A glutamate, set between two histidines on one helix, marked the binding site on ORFQ from the Streptococcus element ICESt1. Nearby ran the target strands against which a 64-residue minibinder laid two helices and a strand of its own.

Target sequence: MDKKYHNIWYISHNEIYSFIKANNIQVTDYTFEKYFDYIVSKYNIKVIEHHFENDLILGLTMIDELGFSLSYEKESILTRQNFTKCHEIGHIILNHKGSVFTELEENRKPIELEADYFASILLAPDIVLLNHILYENLNFKEISNKLQISHKALSIRLR

Starting binder sequence: MTRREALDVLRRSLEEQLGADAAEVIDSIVDEVDELWRRVIAEAGVDPDDERFEVQIHLYNRPR

The predicted pose of the binder on its target:
Amino acid sequence: MDKKYHNIWYISHNEIYSFIKANNIQVTDYTFEKYFDYIVSKYNIKVIEHHFENDLILGLTMIDELGFSLSYEKESILTRQNFTKCHEIGHIILNHKGSVFTELEENRKPIELEADYFASILLAPDIVLLNHILYENLNFKEISNKLQISHKALSIRLR
Amino acid sequence: MTRREALDVLRRSLEEQLGADAAEVIDSIVDEVDELWRRVIAEAGVDPDDERFEVQIHLYNRPR
Repeated sequence: MDKKYHNIWYISHNEIYSFIKANNIQVTDYTFEKYFDYIVSKYNIKVIEHHFENDLILGLTMIDELGFSLSYEKESILTRQNFTKCHEIGHIILNHKGSVFTELEENRKPIELEADYFASILLAPDIVLLNHILYENLNFKEISNKLQISHKALSIRLR
Repeated sequence: MTRREALDVLRRSLEEQLGADAAEVIDSIVDEVDELWRRVIAEAGVDPDDERFEVQIHLYNRPR
């Protein structure tokens, strides 16, 4: 594993542990939806549900002197919305600098891959997965449904 | 960078990826981002055309 991904792993898990402790939540009760409300409040993120006329747009993050704004496509299915939110939050928490980024670029920038990795952890944290597998004996489909992530995202996470 | 500079960079990035033949689609994307951003800034009571107002933008979209 690349050394930069080790640091992202620690940052993301520290955020998750802080959330769990701050809200006195059992690990098995963790969901991204509960975490999202926490992180939005912590970073004072203005969240905007929007229907983009151009259906190529899934989300938009704006960072300015007023703070952070996060928009996502409200008509996307829930798993897509959650991944989009996690991805954009990754840019904020990882303090990614840069003016403009799009996934249409043929050579995806490393910070996009870092945000994807961060998102995969937030959607399915190691300690949450371990508890679902070992203590609840959930199978792959049951875990995917409980965490509200796509089968593709969960399979990548479990690699 | 300023908001206008960020929108110019976005336009150039989209032109590089979609080609000059996609000008109408690119204009539509940039205009929609601009309009949403101006509304957010104006709701905060700031002039969105203030060139001292520094910004950063990230657009997340589907691969083609």

All structures and binding effects described here were computed, and none was measured. In the starting model, binder residues 56 to 61 formed a strand that paired with target L58 to I63 on one side and target S99 to F101 on the other, passing that glutamate, E88. The binder's second helix crossed target I48, H50, F52, L60 and M62, while its first lay near target V100. Each mutant was compared with the incumbent, the best design up to that point, and all substitutions were in the binder.

## Mutant 1: position 37

Changing W to Y at position 37 increased predicted affinity. From the second helix, both rings rested on target M62 and hydrogen-bonded to target D64, so the contacts did not explain the preference. This mutant became the incumbent.

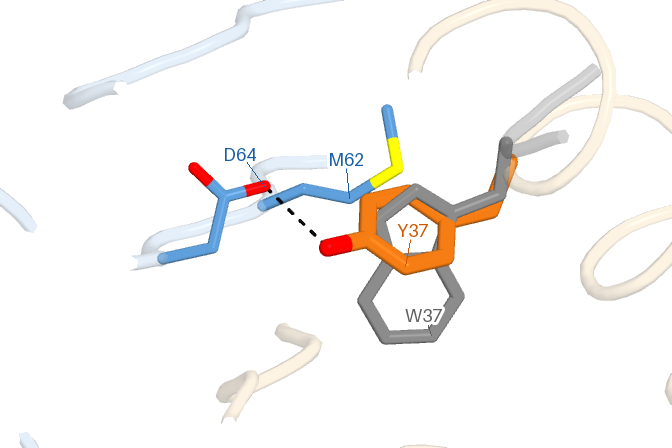
W to Y at position 37, with the old side chain gray, the new one orange, and target M62 and D64 blue. The close-ups each come from a single predicted structure, whose polar contacts are dashed; the text goes by what most predictions agree on, which may be fewer bonds.

## Mutant 2: positions 40 and 59

With V to M at position 40 and L to F at position 59, the binder was predicted to bind more weakly. Helix residue 40 left target I48 for K46 and S69, and strand residue 59 left target I57 for L60 and F101. Either larger side chain may have fitted poorly, and neither was kept.

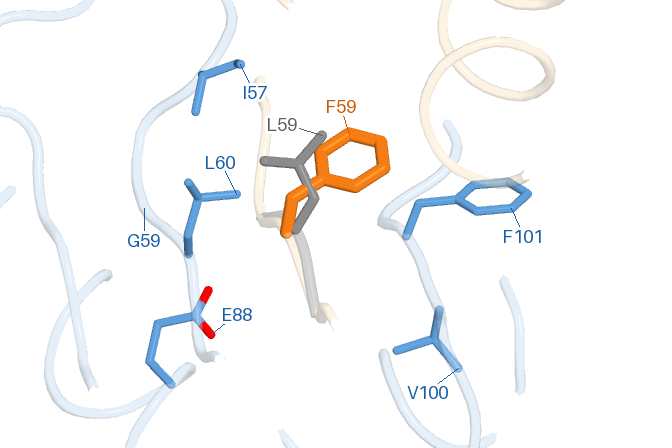
L to F at position 59, beside target I57, L60 and F101.

## Mutant 3: position 60

Y to N at position 60 left predicted affinity about the same. Backbone pairing with target L58 and G59 survived. The ring's contacts with target F83, T84 and H87 disappeared, perhaps offset by a new hydrogen bond to target E88. The incumbent retained tyrosine.

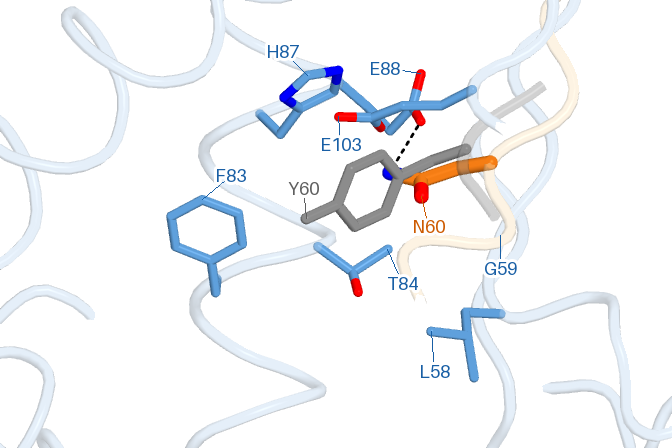
Y to N at position 60, near target G59, F83, T84 and E88.

## Mutant 4: positions 39 and 40

Combining R to H at position 39 with V to I at position 40 made little difference to predicted affinity. The arginine had only grazed target H50, and isoleucine preserved valine's nonpolar contact with target I48. Neither substitution was adopted.

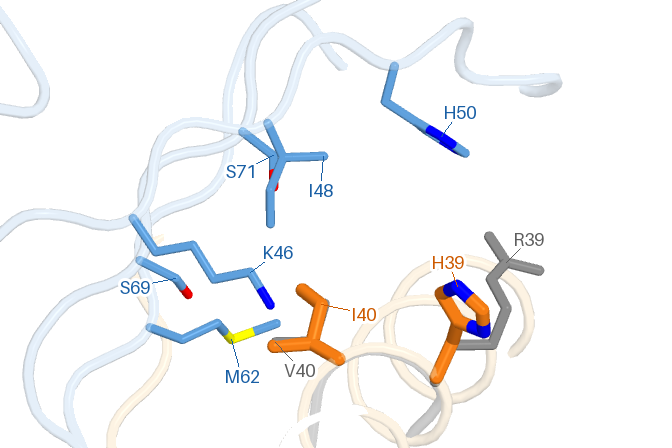
R to H at position 39 and V to I at position 40, near target I48 and H50.

## Mutant 5: position 39

Predicted affinity held steady after R to Q at position 39. Like histidine, glutamine found no lasting partner on the target, suggesting that this helix position contributed little. The incumbent stood.

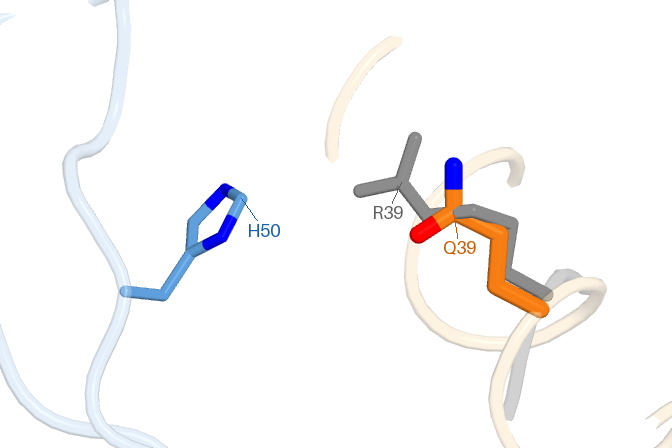
R to Q at position 39, beside target H50.

## Mutant 6: position 59

L to E at position 59 decreased predicted affinity. Glutamate still touched target I57, reached target L60 and F101, and made a backbone hydrogen bond with target V100. Placing a charge among these nonpolar groups probably cost more than the added contacts returned, and leucine stayed.

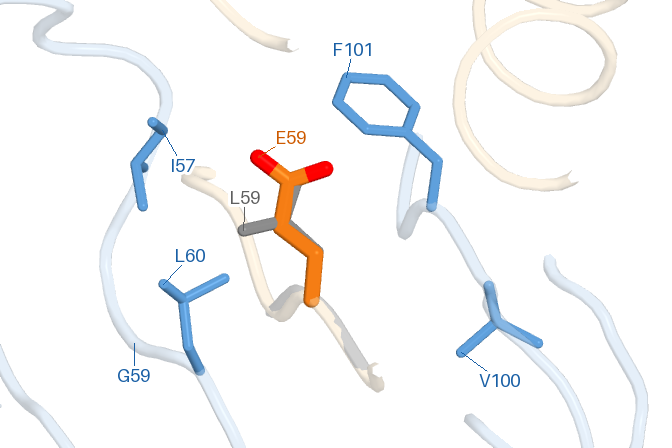
L to E at position 59, among target I57, L60, V100 and F101.

## Mutant 7: position 44

The mutant with A to V at position 44 was predicted to bind more weakly and was dropped. Valine pressed against target L66, which alanine had only brushed. That contact did not explain the loss, although valine's branched side chain generally suits a helix less well.

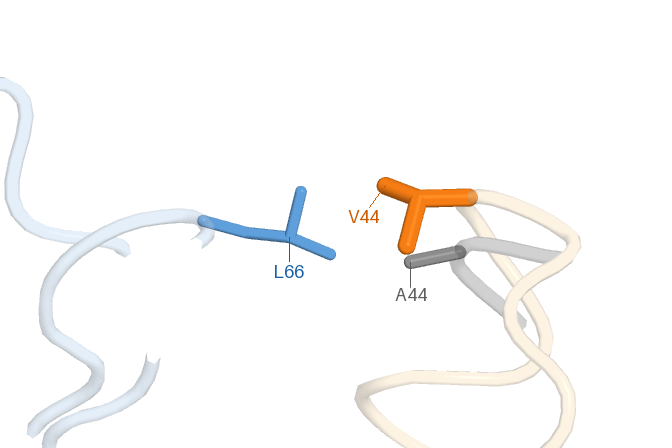
A to V at position 44, next to target L66.

## Mutant 8: position 29

After I to H at position 29, predicted affinity decreased sharply. Isoleucine, in the second helix, had rested against target N54 and I57. A polar ring may have suited that spot badly, but the mutant could not be placed reliably on the target, leaving the cause uncertain. It was discarded.

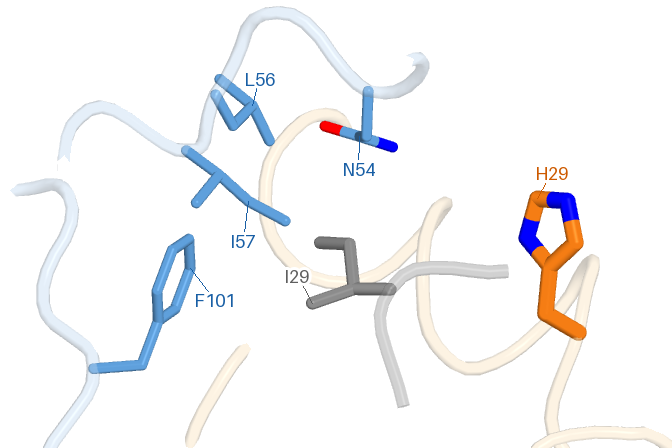
I to H at position 29, overlaid on the incumbent's pose near target N54, L56 and I57.

## Mutant 9: positions 13 and 14

S to F at position 13, together with L to T at position 14, left predicted affinity essentially unchanged. In the first helix, phenylalanine reached target R108, while residue 14 had no consistent partner in either form. Binder Q17 lost its hydrogen bond to target T102, possibly cancelling any gain. The pair was not kept.

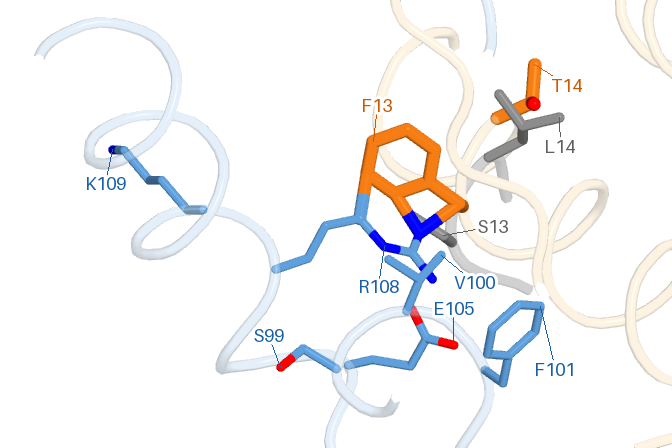
S to F at position 13 and L to T at position 14, near target V100, R108 and K109.

## Mutant 10: positions 52 and 58

A binder carrying R to K at position 52 and H to N at position 58 was predicted to bind about as tightly as the incumbent, which it did not replace. Loop residue 52 still only skimmed target E65. Strand residue 58 stayed paired with target T61 and traded contact with target H91 for a hydrogen bond to the target backbone at S99.

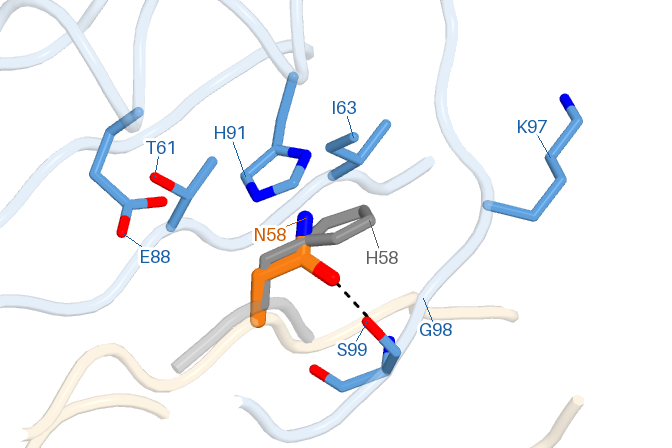
H to N at position 58, near target T61, H91 and S99.

## Mutant 11: position 37

Predicted affinity decreased with Y to R at position 37. Arginine remained against target M62 but, despite its positive charge, lost the hydrogen bond to target D64. Binder F53 also lost contact with that aspartate. An aromatic ring may have positioned a donor better than a flexible chain could, and tyrosine was retained.

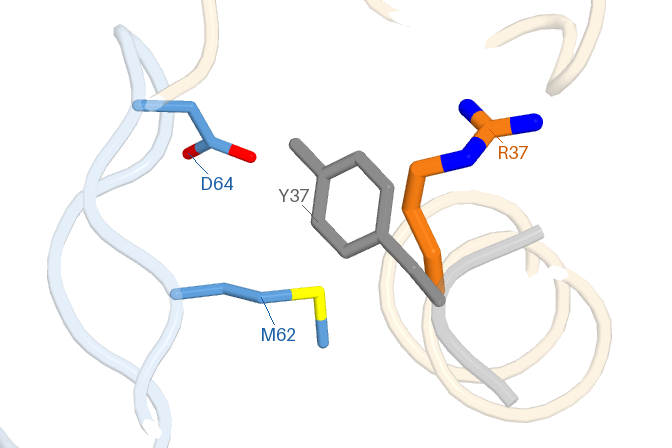
Y to R at position 37, beside target M62 and D64.

## Mutant 12: position 9

V to L at position 9 had no appreciable effect on predicted affinity. The longer side chain reached from the first helix to target V100, but this peripheral contact apparently added little. Valine stayed.

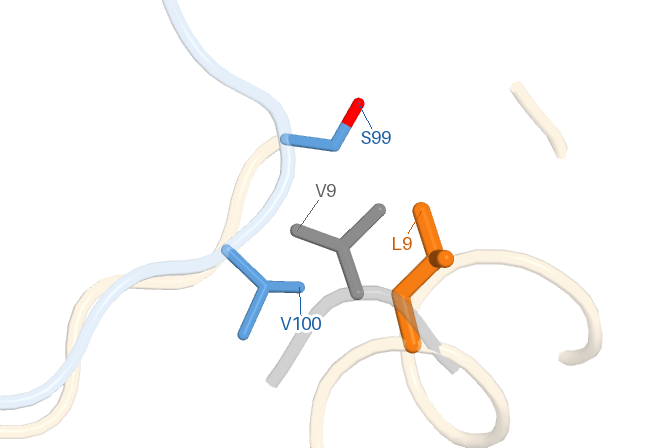
V to L at position 9, near target S99 and V100.

## Mutant 13: position 36

With L to H at position 36, the binder was predicted to bind much more tightly. Histidine preserved leucine's packing against target H50 and F52 and added a hydrogen bond to target S71. Nearby, binder I29 gained contact with target L56, and binder E32 with target I57. A ring able both to pack and to hydrogen-bond probably matched this partly polar patch better. This mutant became the incumbent.

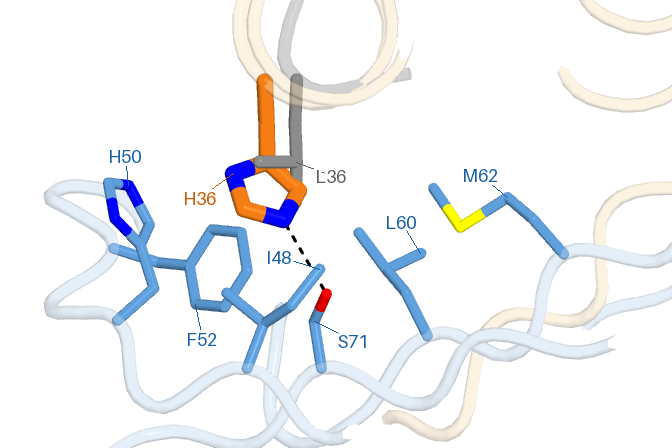
L to H at position 36, among target H50, F52 and S71.

## Mutant 14: positions 32 and 59

Pairing E to S at position 32 with L to F at position 59 greatly decreased predicted affinity. Glutamate had lain against target F52, E53 and I57 and hydrogen-bonded to the target backbone at E53 and N54, whereas the short serine hardly reached this loop. Phenylalanine kept target I57 and T102 but lost L60. Either substitution could have been responsible, and both were rejected.

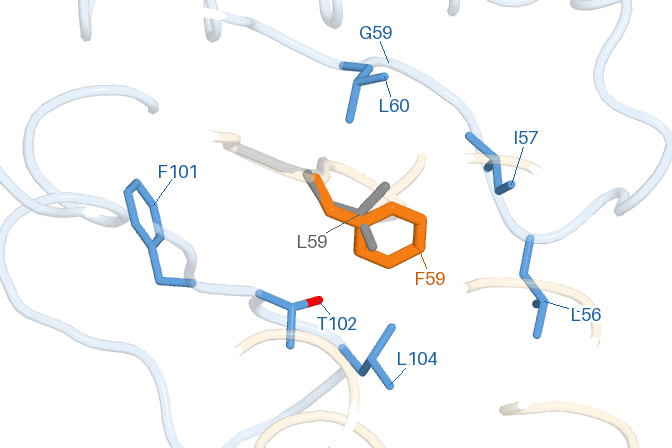
L to F at position 59, near target I57, L60 and T102.

## Mutant 15: positions 36 and 64

H to L at position 36, combined with R to L at position 64, decreased predicted affinity. The reversion removed the hydrogen bond to target S71, the likely cause given mutant 13. The new terminal leucine met target F83, K152 and A153 and may have softened the loss, but it was not tested alone. The incumbent remained.

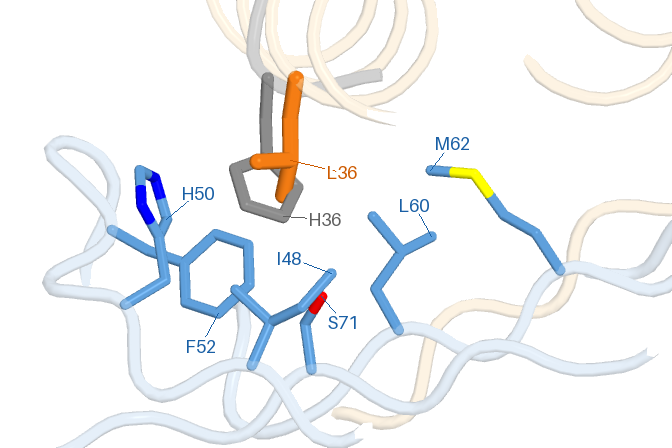
H to L at position 36, beside target H50, F52 and S71.

## Mutant 16: positions 25 and 61

Predicted affinity increased with V to T at position 25 and N to I at position 61. Helix residue 25 stayed at the fringe of target N54 and L56. At the strand's end, asparagine had touched target L56; isoleucine also reached target V100 and T102 and formed a backbone hydrogen bond with target F101. Fuller nonpolar packing was a plausible reason, though neither substitution was isolated. Both passed into the incumbent.

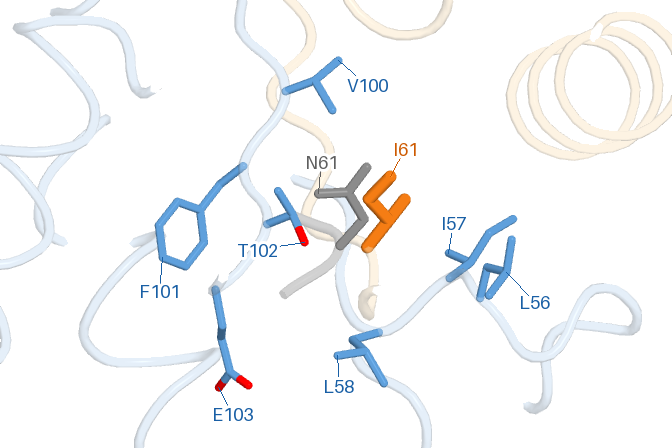
N to I at position 61, among target L56, V100, F101 and T102.

## Mutant 17: position 54

E to R at position 54 left predicted affinity much as it was. Both side chains made only glancing contact with target I63, D64 and E65, so this loop position probably sat too loosely against the acidic patch for its charge to matter. Glutamate was kept.

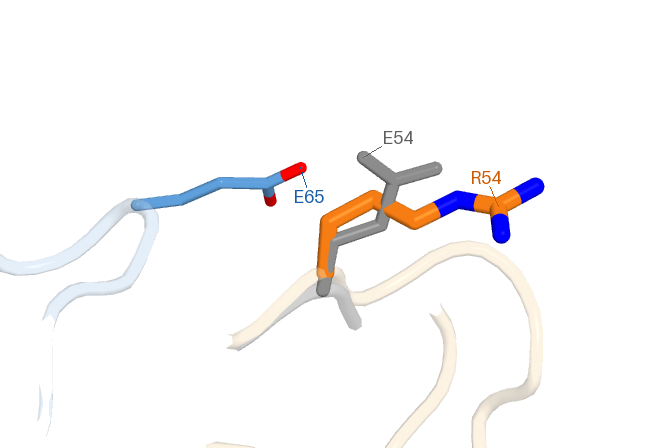
E to R at position 54, near target E65.

## Mutant 18: positions 33 and 60

The mutant with V to G at position 33 and Y to F at position 60 was predicted to bind far more weakly and was set aside. Valine had rested on target L60, and tyrosine had hydrogen-bonded to target R80 and E103. Glycine removed a nonpolar side chain and may have loosened the helix, while phenylalanine lacked the hydroxyl. With no trustworthy model of the complex and neither substitution tested alone, the cause remained open.

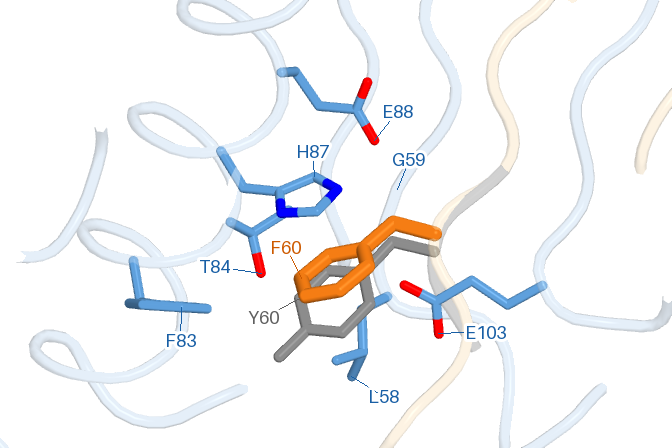
Y to F at position 60, near target F83, T84 and E103.

## Mutant 19: position 56

Q to Y at position 56 produced no clear shift in predicted affinity. Backbone pairing with target I63 and contact with target K97 persisted. A hydrogen bond to the target backbone at G98 was lost, but binder H58 gained one there, perhaps compensating. The incumbent was unchanged.

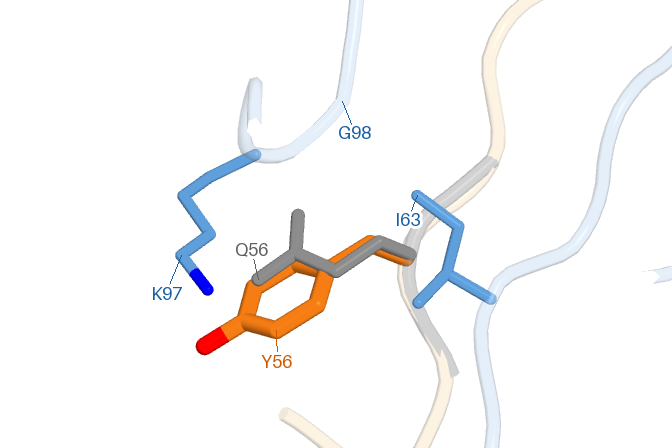
Q to Y at position 56, beside target I63, K97 and G98.

## The final design

The best design was mutant 16, which carried V to T at position 25, L to H at position 36, W to Y at position 37 and N to I at position 61. It was predicted to bind far more tightly than the starting binder, and its interface was modelled with confidence.

Final binder sequence: MTRREALDVLRRSLEEQLGADAAETIDSIVDEVDEHYRRVIAEAGVDPDDERFEVQIHLYIRPR

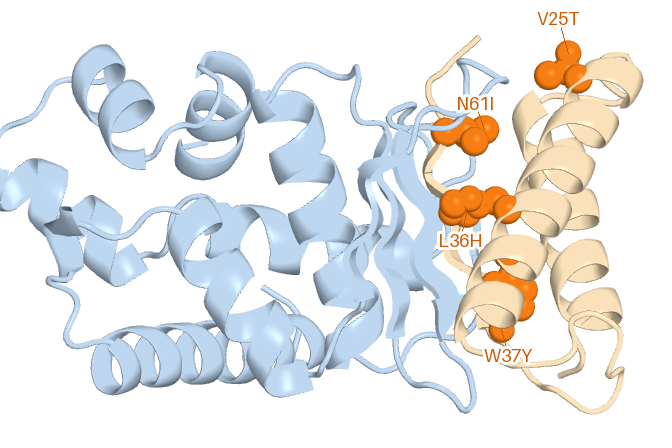
The final complex, with the target pale blue, the binder pale orange, and side chains that differ from the start as orange spheres.

## What the target wanted

The predictions favored a binder strand paired with the target on both edges. Leucine at binder position 59 suited the nonpolar surface around target L60, and isoleucine at 61 was favored in company with threonine at 25. Binder positions 56, 58 and 60 each tolerated a quite different side chain while backbone pairing held.

On the second helix, the predictions favored rings that could both pack and hydrogen-bond: histidine at 36, facing target H50, F52 and S71, and tyrosine at 37, facing target M62 and D64. The best binder supported these with nonpolar I29, V33 and V40, a small A44, and E32 reaching the target backbone. The substitutions tried at binder positions 9, 13, 14, 39, 52 and 54 mattered little.

The predictions argued against histidine at binder position 29, arginine at 37, valine at 44 and glutamate at 59. Serine at 32, glycine at 33, methionine at 40 and phenylalanine at 59 or 60 also warranted caution, although each was tested only alongside another substitution.